The target, a carboxypeptidase regulatory-like domain-containing protein, had the sequence: MRYYSIVALLGLVALTGCGADTKSGEVKVQGTVSIDGQPVPTGSISFVAVDKSTPTGGGVIKEGNFTGYTMQGEKKVLIVGNKIVGQVKLYDTPDSGMRDKYESIVPPVYNAVQLTPLTVTIDGPRDDLSFELDSKAK

The starting design, an 84-residue minibinder, had the sequence: EPYYPIFIDAKDKNGKPLRPILIDTDKDKSDKEIEEIIKKEIEKLRKKGVKDPLVFAKEEAPFVDIEKVKKIIFEGGKLKIEYQ

In silico complex, binder last:
């Protein structure tokens, strides 16, 4: 178990640089996002180059899991996280359809480039990223 | 007020998830410029037959009824949609 897991991870990362849906120079990244130990139900994750040398990458979060695409390098990580709290009318008419109402569940510090405490270095494809947020972060 | 990237999450006409569209707001774009970018991306999705994209903007995640949209307004990190 432990031996082949280490070898497989290192070997696979070194040999498989691109997926079918990637742009030139991008790598696929996957992982989880939780807040106070609970999966973030829906939202987005962004990877912003610390030196601003490459475009921002990212993906969407669904049930605490994300798949995203980003250029390599050192990144600040932004999280937008929401939960469904009800429904609202789409139009101000009696026959309007309903849509889910979302409410933010992550502190603003995580969704601003200037404030986020989250960083990561992306040096190849990743499937092991994990971000644990604190609902009381300032 | 701090700005953060906007994501547009959508599925193609067959229900397959599309790669999310990212609009970078860290470059001090005005609300009006961001609004125009959102409008352009929504129109591209309409032409591809995409329905009801979800936009992650600051503290909100509104669906866009892409077939009934008359006007898109972006102000202070919030997306407001006027319908026909």
């Amino acid at each position: 178990m432990r031996y082949y897991s280490i070898v497989a991870l290192l070997g696979l990362v070194a040999l498989t640089g691109c997926g079918a849906d990637t742009k030139s120079g991008e790598v696929k990244v996957q992982g989880t996002v939780s807040i106070d130990g609970q999966p973030v139900p829906t939202g987005s994750i962004s990877f912003v180059a610390v030196d601003k040398s490459t475009p921002t990458g990212g993906g969407v979060i669904k049930e605490g899991n994300f798949t995203g695409y980003t250029m390599q390098g050192e990144k600040k990580v932004l999280i937008v996280g929401n939960k469904i709290v009800g429904q609202v009318k789409l139009y101000d008419t009696p026959d309007s359809g309903m849509r889910d109402k979302y409410e933010s569940i992550v502190p603003p510090v995580y969704n601003a480039v200037q404030l986020t405490p989250l960083t990561v270095t992306i040096d190849g494809p990743r499937d092991d990223l994990s971000f644990e947020l604190d609902s009381k972060a300032k | 007020e701090p700005y953060y990237p906007i994501f547009i999450d959508a599925k193609d006409k067959n229900g397959k998830p599309l790669r999310p569209i990212l609009i970078d707001t860290d470059k001090d774009k005005s609300d009006k410029e961001i609004e125009e970018i959102i409008k352009k991306e929504i129109e591209k999705l309409r032409k591809k037959g995409v329905k009801d994209p979800l936009v992650f903007a600051k503290e909100e995640a509104p669906f866009v009824d892409i077939e009934k949209v008359k006007k898109i307004i972006f102000e202070g990190g919030k997306l407001k949609i006027e319908y026909q």

The site lay mostly across the target's β-strands. It included a glycine-rich stretch from G57 to G59 flanked by T56 and V60, a hydrophobic patch at L78 and V80, and a region formed by L90, Y91, R99 and Y102. All structures and binding outcomes described here were computed, and none was measured.

The first variant combined Y4R, D24M and K58R. Binder Y4 had rested on target V80 and N111, while D24 and K58 grazed target T56 and V80, respectively. The swaps left a much weaker predicted binder. It could not be placed reliably, and the loss of aromatic packing was only one possible cause.

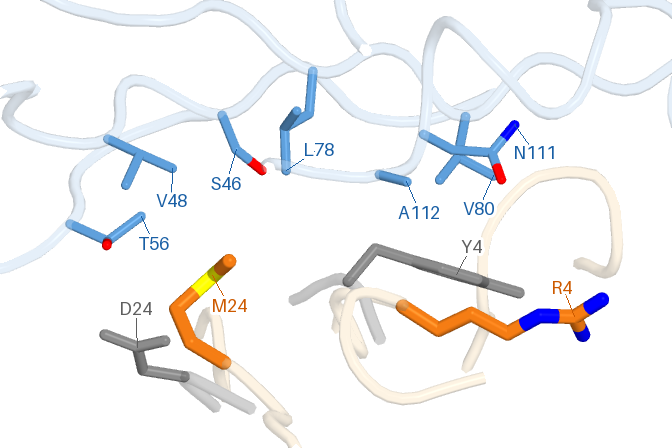
D24M and Y4R are overlaid on the earlier pose near target T56, V80 and N111, with old side chains gray, new ones orange and target residues blue. Each close-up shows one of several predicted models, with close polar atoms joined by dashes; the text counts only contacts that most of the models share.

P20L, K58V and E59H replaced residues that lay against target V60, brushed V80 and met S104, respectively. Together they severely impaired predicted binding. No dependable complex emerged, so contacts could not explain the loss.

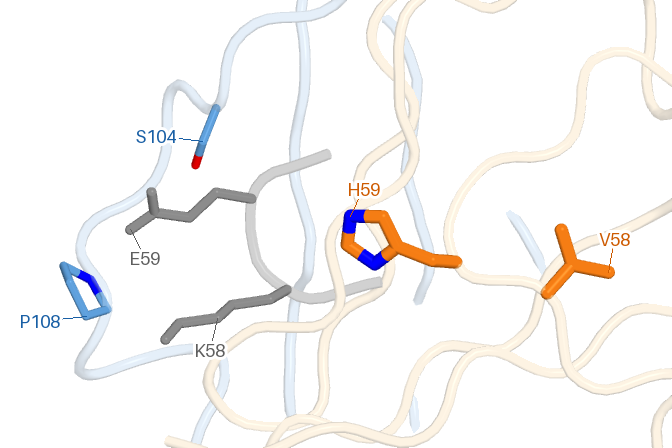
E59H and K58V are superimposed on the earlier pose beside target S104 and P108.

F7Y was paired with P20L, altering the ring that covered target S44, G58 and G59 and the proline beside target V60. The variant was expected to bind far less tightly. Its placement was uncertain. Both variants containing P20L had fared badly, suggesting that the binder loop needed proline's rigidity, although the swap was never isolated.

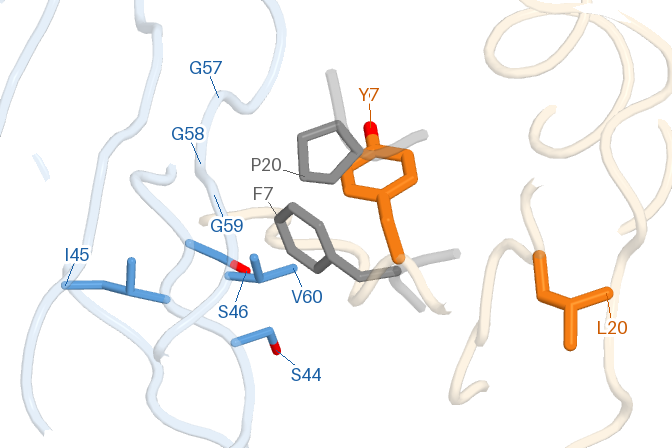
F7Y and P20L are laid onto the earlier pose near target S44 and G57 to V60.

P2S and E60Q changed residues in marginal contact with target Q114 and N82, respectively. Computed binding was sharply down. No reliable pose was found, and such faint original contacts offered little explanation.

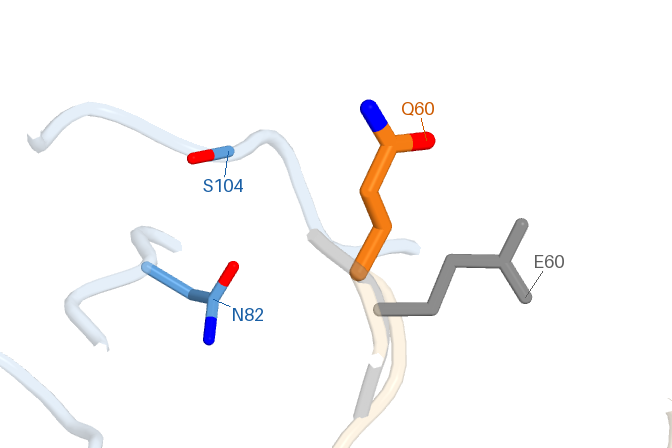
E60Q is shown with target N82 and S104.

E60Q was next combined with K58P, at positions that had only skimmed target N82 and V80. Predicted affinity increased, and this variant became the working design. Binder P58 settled against target V80 and N111, and P5 reached target T56, while Q60 had no stable partner and A61 lost target Y102. Proline may have stiffened the loop while offering valine a compact nonpolar surface, though its contribution was not separated from that of E60Q.

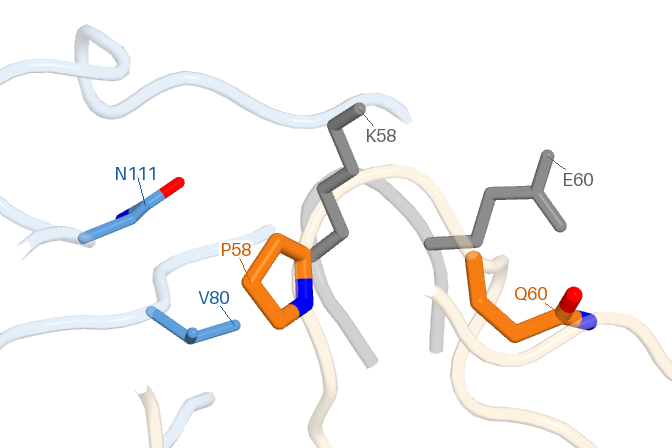
K58P and E60Q are shown with target V80 and N111.

A57L, E59G and F63P followed. Binder A57 had grazed target V80, E59 by now lacked a steady contact, and F63 lay on target L90 and R99. The swaps gave a stronger predicted binder and were kept. L57 and P63 preserved the earlier contacts, G59 brushed target S104, and binder A61 regained target Y102 as D65 left target L90. A smaller nonpolar ring apparently sufficed at position 63, but no single swap could be credited.

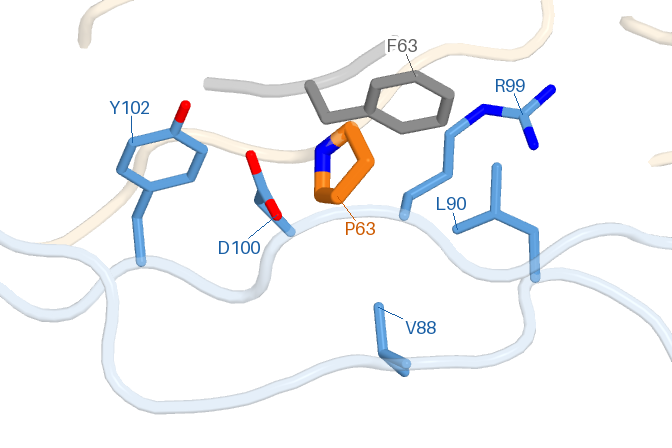
F63P is shown among target L90, R99 and Y102.

D24P and Y83Q altered a light contact with target T56 and a ring resting on target L90 and Y91. They greatly impaired modelled binding. The binder had no trustworthy pose; glutamine may have covered the hydrophobic pair poorly, or proline may have distorted its loop.

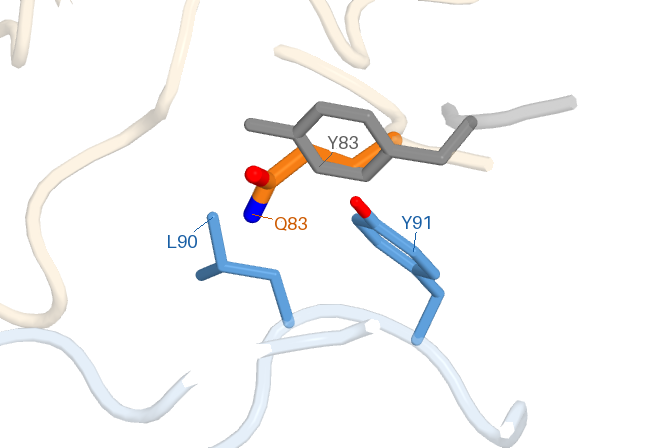
Y83Q is overlaid on the earlier pose beside target L90 and Y91.

L22P and Q60R replaced a leucine lying on target T56 and G57 and a glutamine just reaching target N82. The prediction was for much looser binding. No convincing arrangement was obtained. Because proline lacks a backbone amide hydrogen, it could have disrupted the binder's second strand.

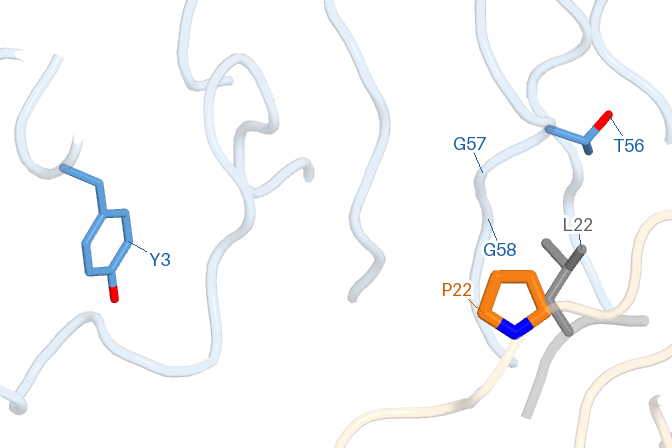
L22P is shown against target T56, G57 and G58.

L54F, G59K and Q60F were introduced where the binder leaned on target Y102 and lightly touched S104 and N82. Predicted binding was far down. None of the new side chains held a contact, and the binder shifted, bringing its Y3 onto target S46, T56 and L78. The salt bridge from binder D52 to target R99 and the hydrogen bond from binder D65 to target Y91 were lost. The added bulk may have been incompatible with the earlier pose.

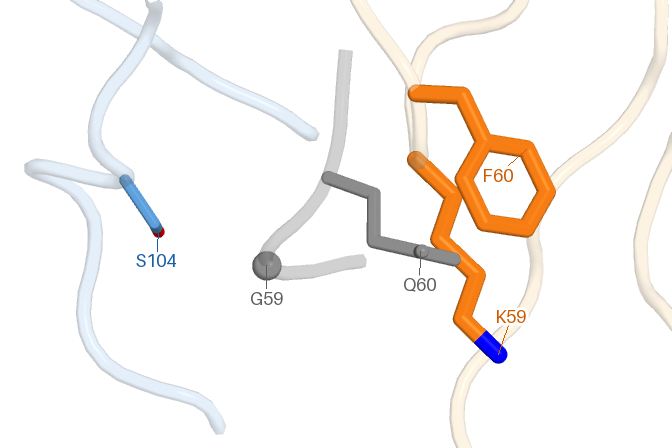
Q60F and G59K are shown near target S104.

Another variant carried Y4Q, D24E and F56S. Binder Y4 then sat on target L78, D24 grazed target T56, and F56 covered target T42, G43, S44 and V60. Computed affinity fell steeply relative to the working design. The complex could not be modelled with confidence, plausibly because two aromatic packing surfaces had given way to smaller polar groups.

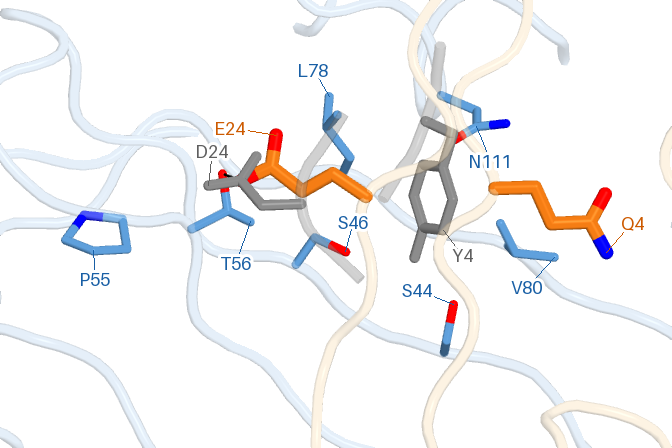
Y4Q and D24E are shown with target T56, L78, V80 and N111.

D28E and P53A involved a loop residue and a third-strand residue, neither in steady contact with the target. They left a stronger predicted binder and were carried forward. The new residues also made no lasting contact, so the interface did not explain the gain.

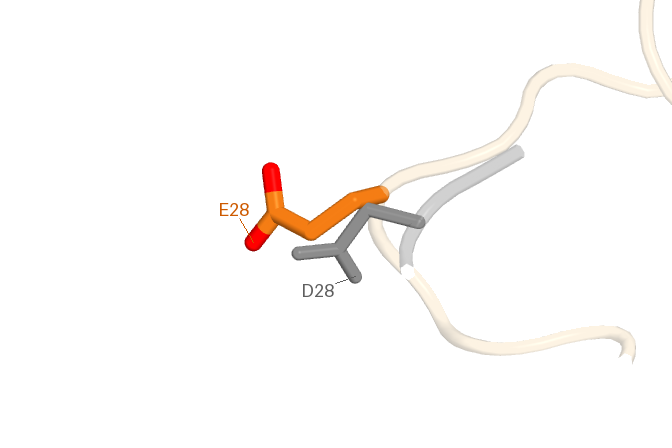
D28E is shown with no target residue close enough to draw.

G59E and Q60E restored the original glutamates at positions skimming target S104 and N82. They had little effect on predicted binding, and the working design was unchanged. Both contacts stayed faint, while binder P5 gained target L78 and P58 lost target N111. This peripheral stretch seemed to tolerate negative charge without profiting from it.

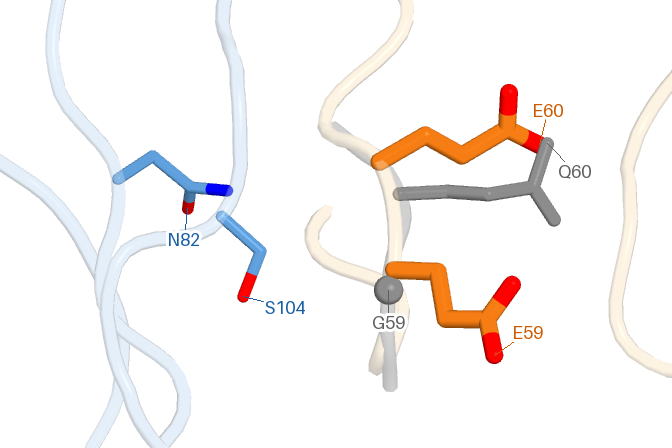
Q60E and G59E are shown beside target N82 and S104.

D24N and L57N replaced an aspartate now hydrogen-bonded to target T56 and a leucine grazing target V80. The variant was expected to bind more tightly and became the working design. N24 packed against target T56 and hydrogen-bonded to its backbone, whereas N57 remained marginal. Among other adjustments, binder L22 exchanged target T56 for G58, and P62 met target N82 and Y102. Unlike aspartate, asparagine can donate a side-chain hydrogen bond, which may have suited the target backbone, although the swaps were not tested separately.

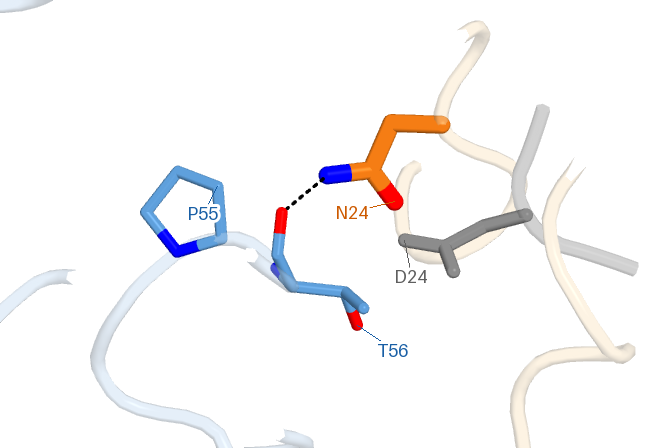
D24N is shown with target P55 and T56.

F56Y and P63K changed the ring over target T42, G43, S44 and V60 and the proline against target L90, R99 and Y102. Modelled binding was markedly down. Y56 lost target T42, K63 only brushed target L90 and R99, and binder D52 and L54 disengaged from target R99 and Y102. Repulsion between the lysine and R99 was plausible, though the added hydroxyl may also have contributed.

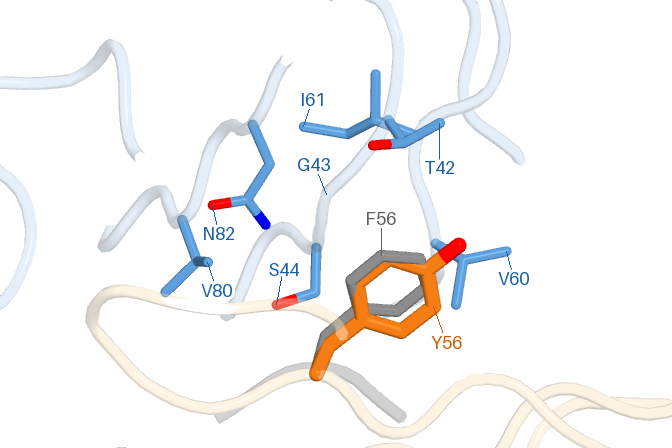
F56Y is shown over target T42, G43, S44 and V60.

P63K was also tried with L22T and D26S. Besides the proline's packing on target L90, R99 and Y102, binder L22 had covered target G57 and G58, and D26 had hydrogen-bonded to target T56. Predicted affinity decreased greatly. The binder moved, T22 met target T56, and S26 and K63 held no contacts. New hydrogen bonds from the binder backbone to target N82 accompanied the loss of those from Y4 to target S44. Serine may have been too short to reach T56, and lysine again appeared ill-suited near R99.

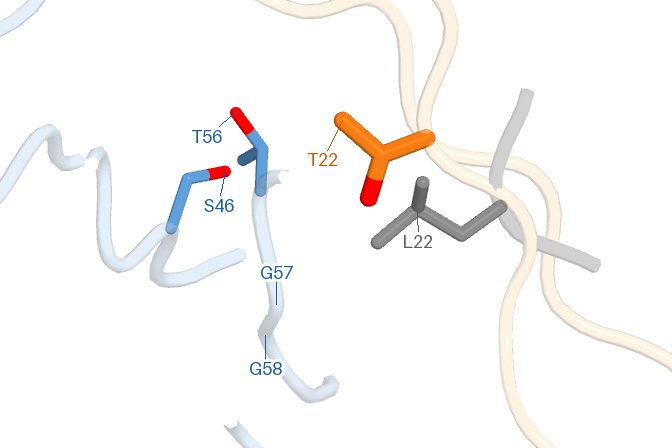
L22T is shown beside target S46, T56, G57 and G58.

Y4R was combined with N24I. Binder Y4 had hydrogen-bonded to target S44 and the V80 backbone while nestling among target L78, I79, V80 and N111, and N24 had bonded to the backbone of target T56. The result was a far weaker predicted binder. In a shifted pose, R4 hydrogen-bonded to target N111 and touched A112, I24 kept only packing on target T56, and binder D9 lost its salt bridge to target K62. Arginine probably could not reproduce tyrosine's fit, and isoleucine had no side-chain hydrogen bond to offer.

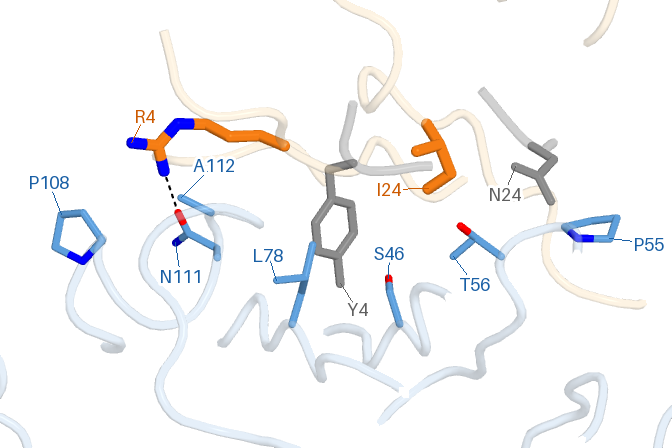
Y4R and N24I are shown with target T56, L78, N111 and A112.

The best design overall carried D24N, D28E, P53A, A57N, K58P, E59G, E60Q and F63P, and was predicted to bind far better than the start, with a confidently modelled interface. Its sequence was: EPYYPIFIDAKDKNGKPLRPILINTDKEKSDKEIEEIIKKEIEKLRKKGVKDALVFNPGQAPPVDIEKVKKIIFEGGKLKIEYQ

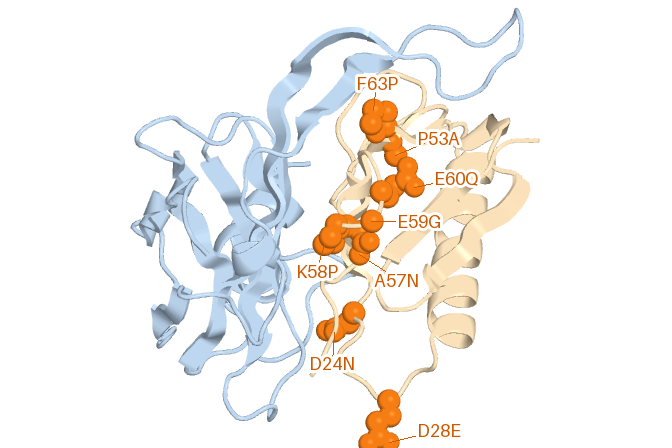
The whole final complex is shown with the target pale blue, the binder pale orange and side chains that differ from the start as orange spheres.

Because swaps always came in groups, preferences at individual positions remained inferences. The predictions favored aromatic binder residues across the site: Y4 packing by target L78 and V80 and hydrogen-bonding to S44, F7 and F56 over the target's strand glycines, and Y83 on target L90 and Y91. They also favored nonpolar support from binder P20 on target V60, L22 on G57 and G58, P58 on V80 and N111, and P63 on L90, R99 and Y102. The preferred polar contacts were hydrogen bonds from binder N24 and D26 to target T56, and salt bridges from binder D9 to target K62, D52 and D65 to target R99, and K68 to target D95. They disfavored variants that replaced the aromatics at 4, 7, 56 or 83 with more polar residues, put lysine at 63 or proline at 22 or 24, or added aromatic or basic side chains at 59 and 60.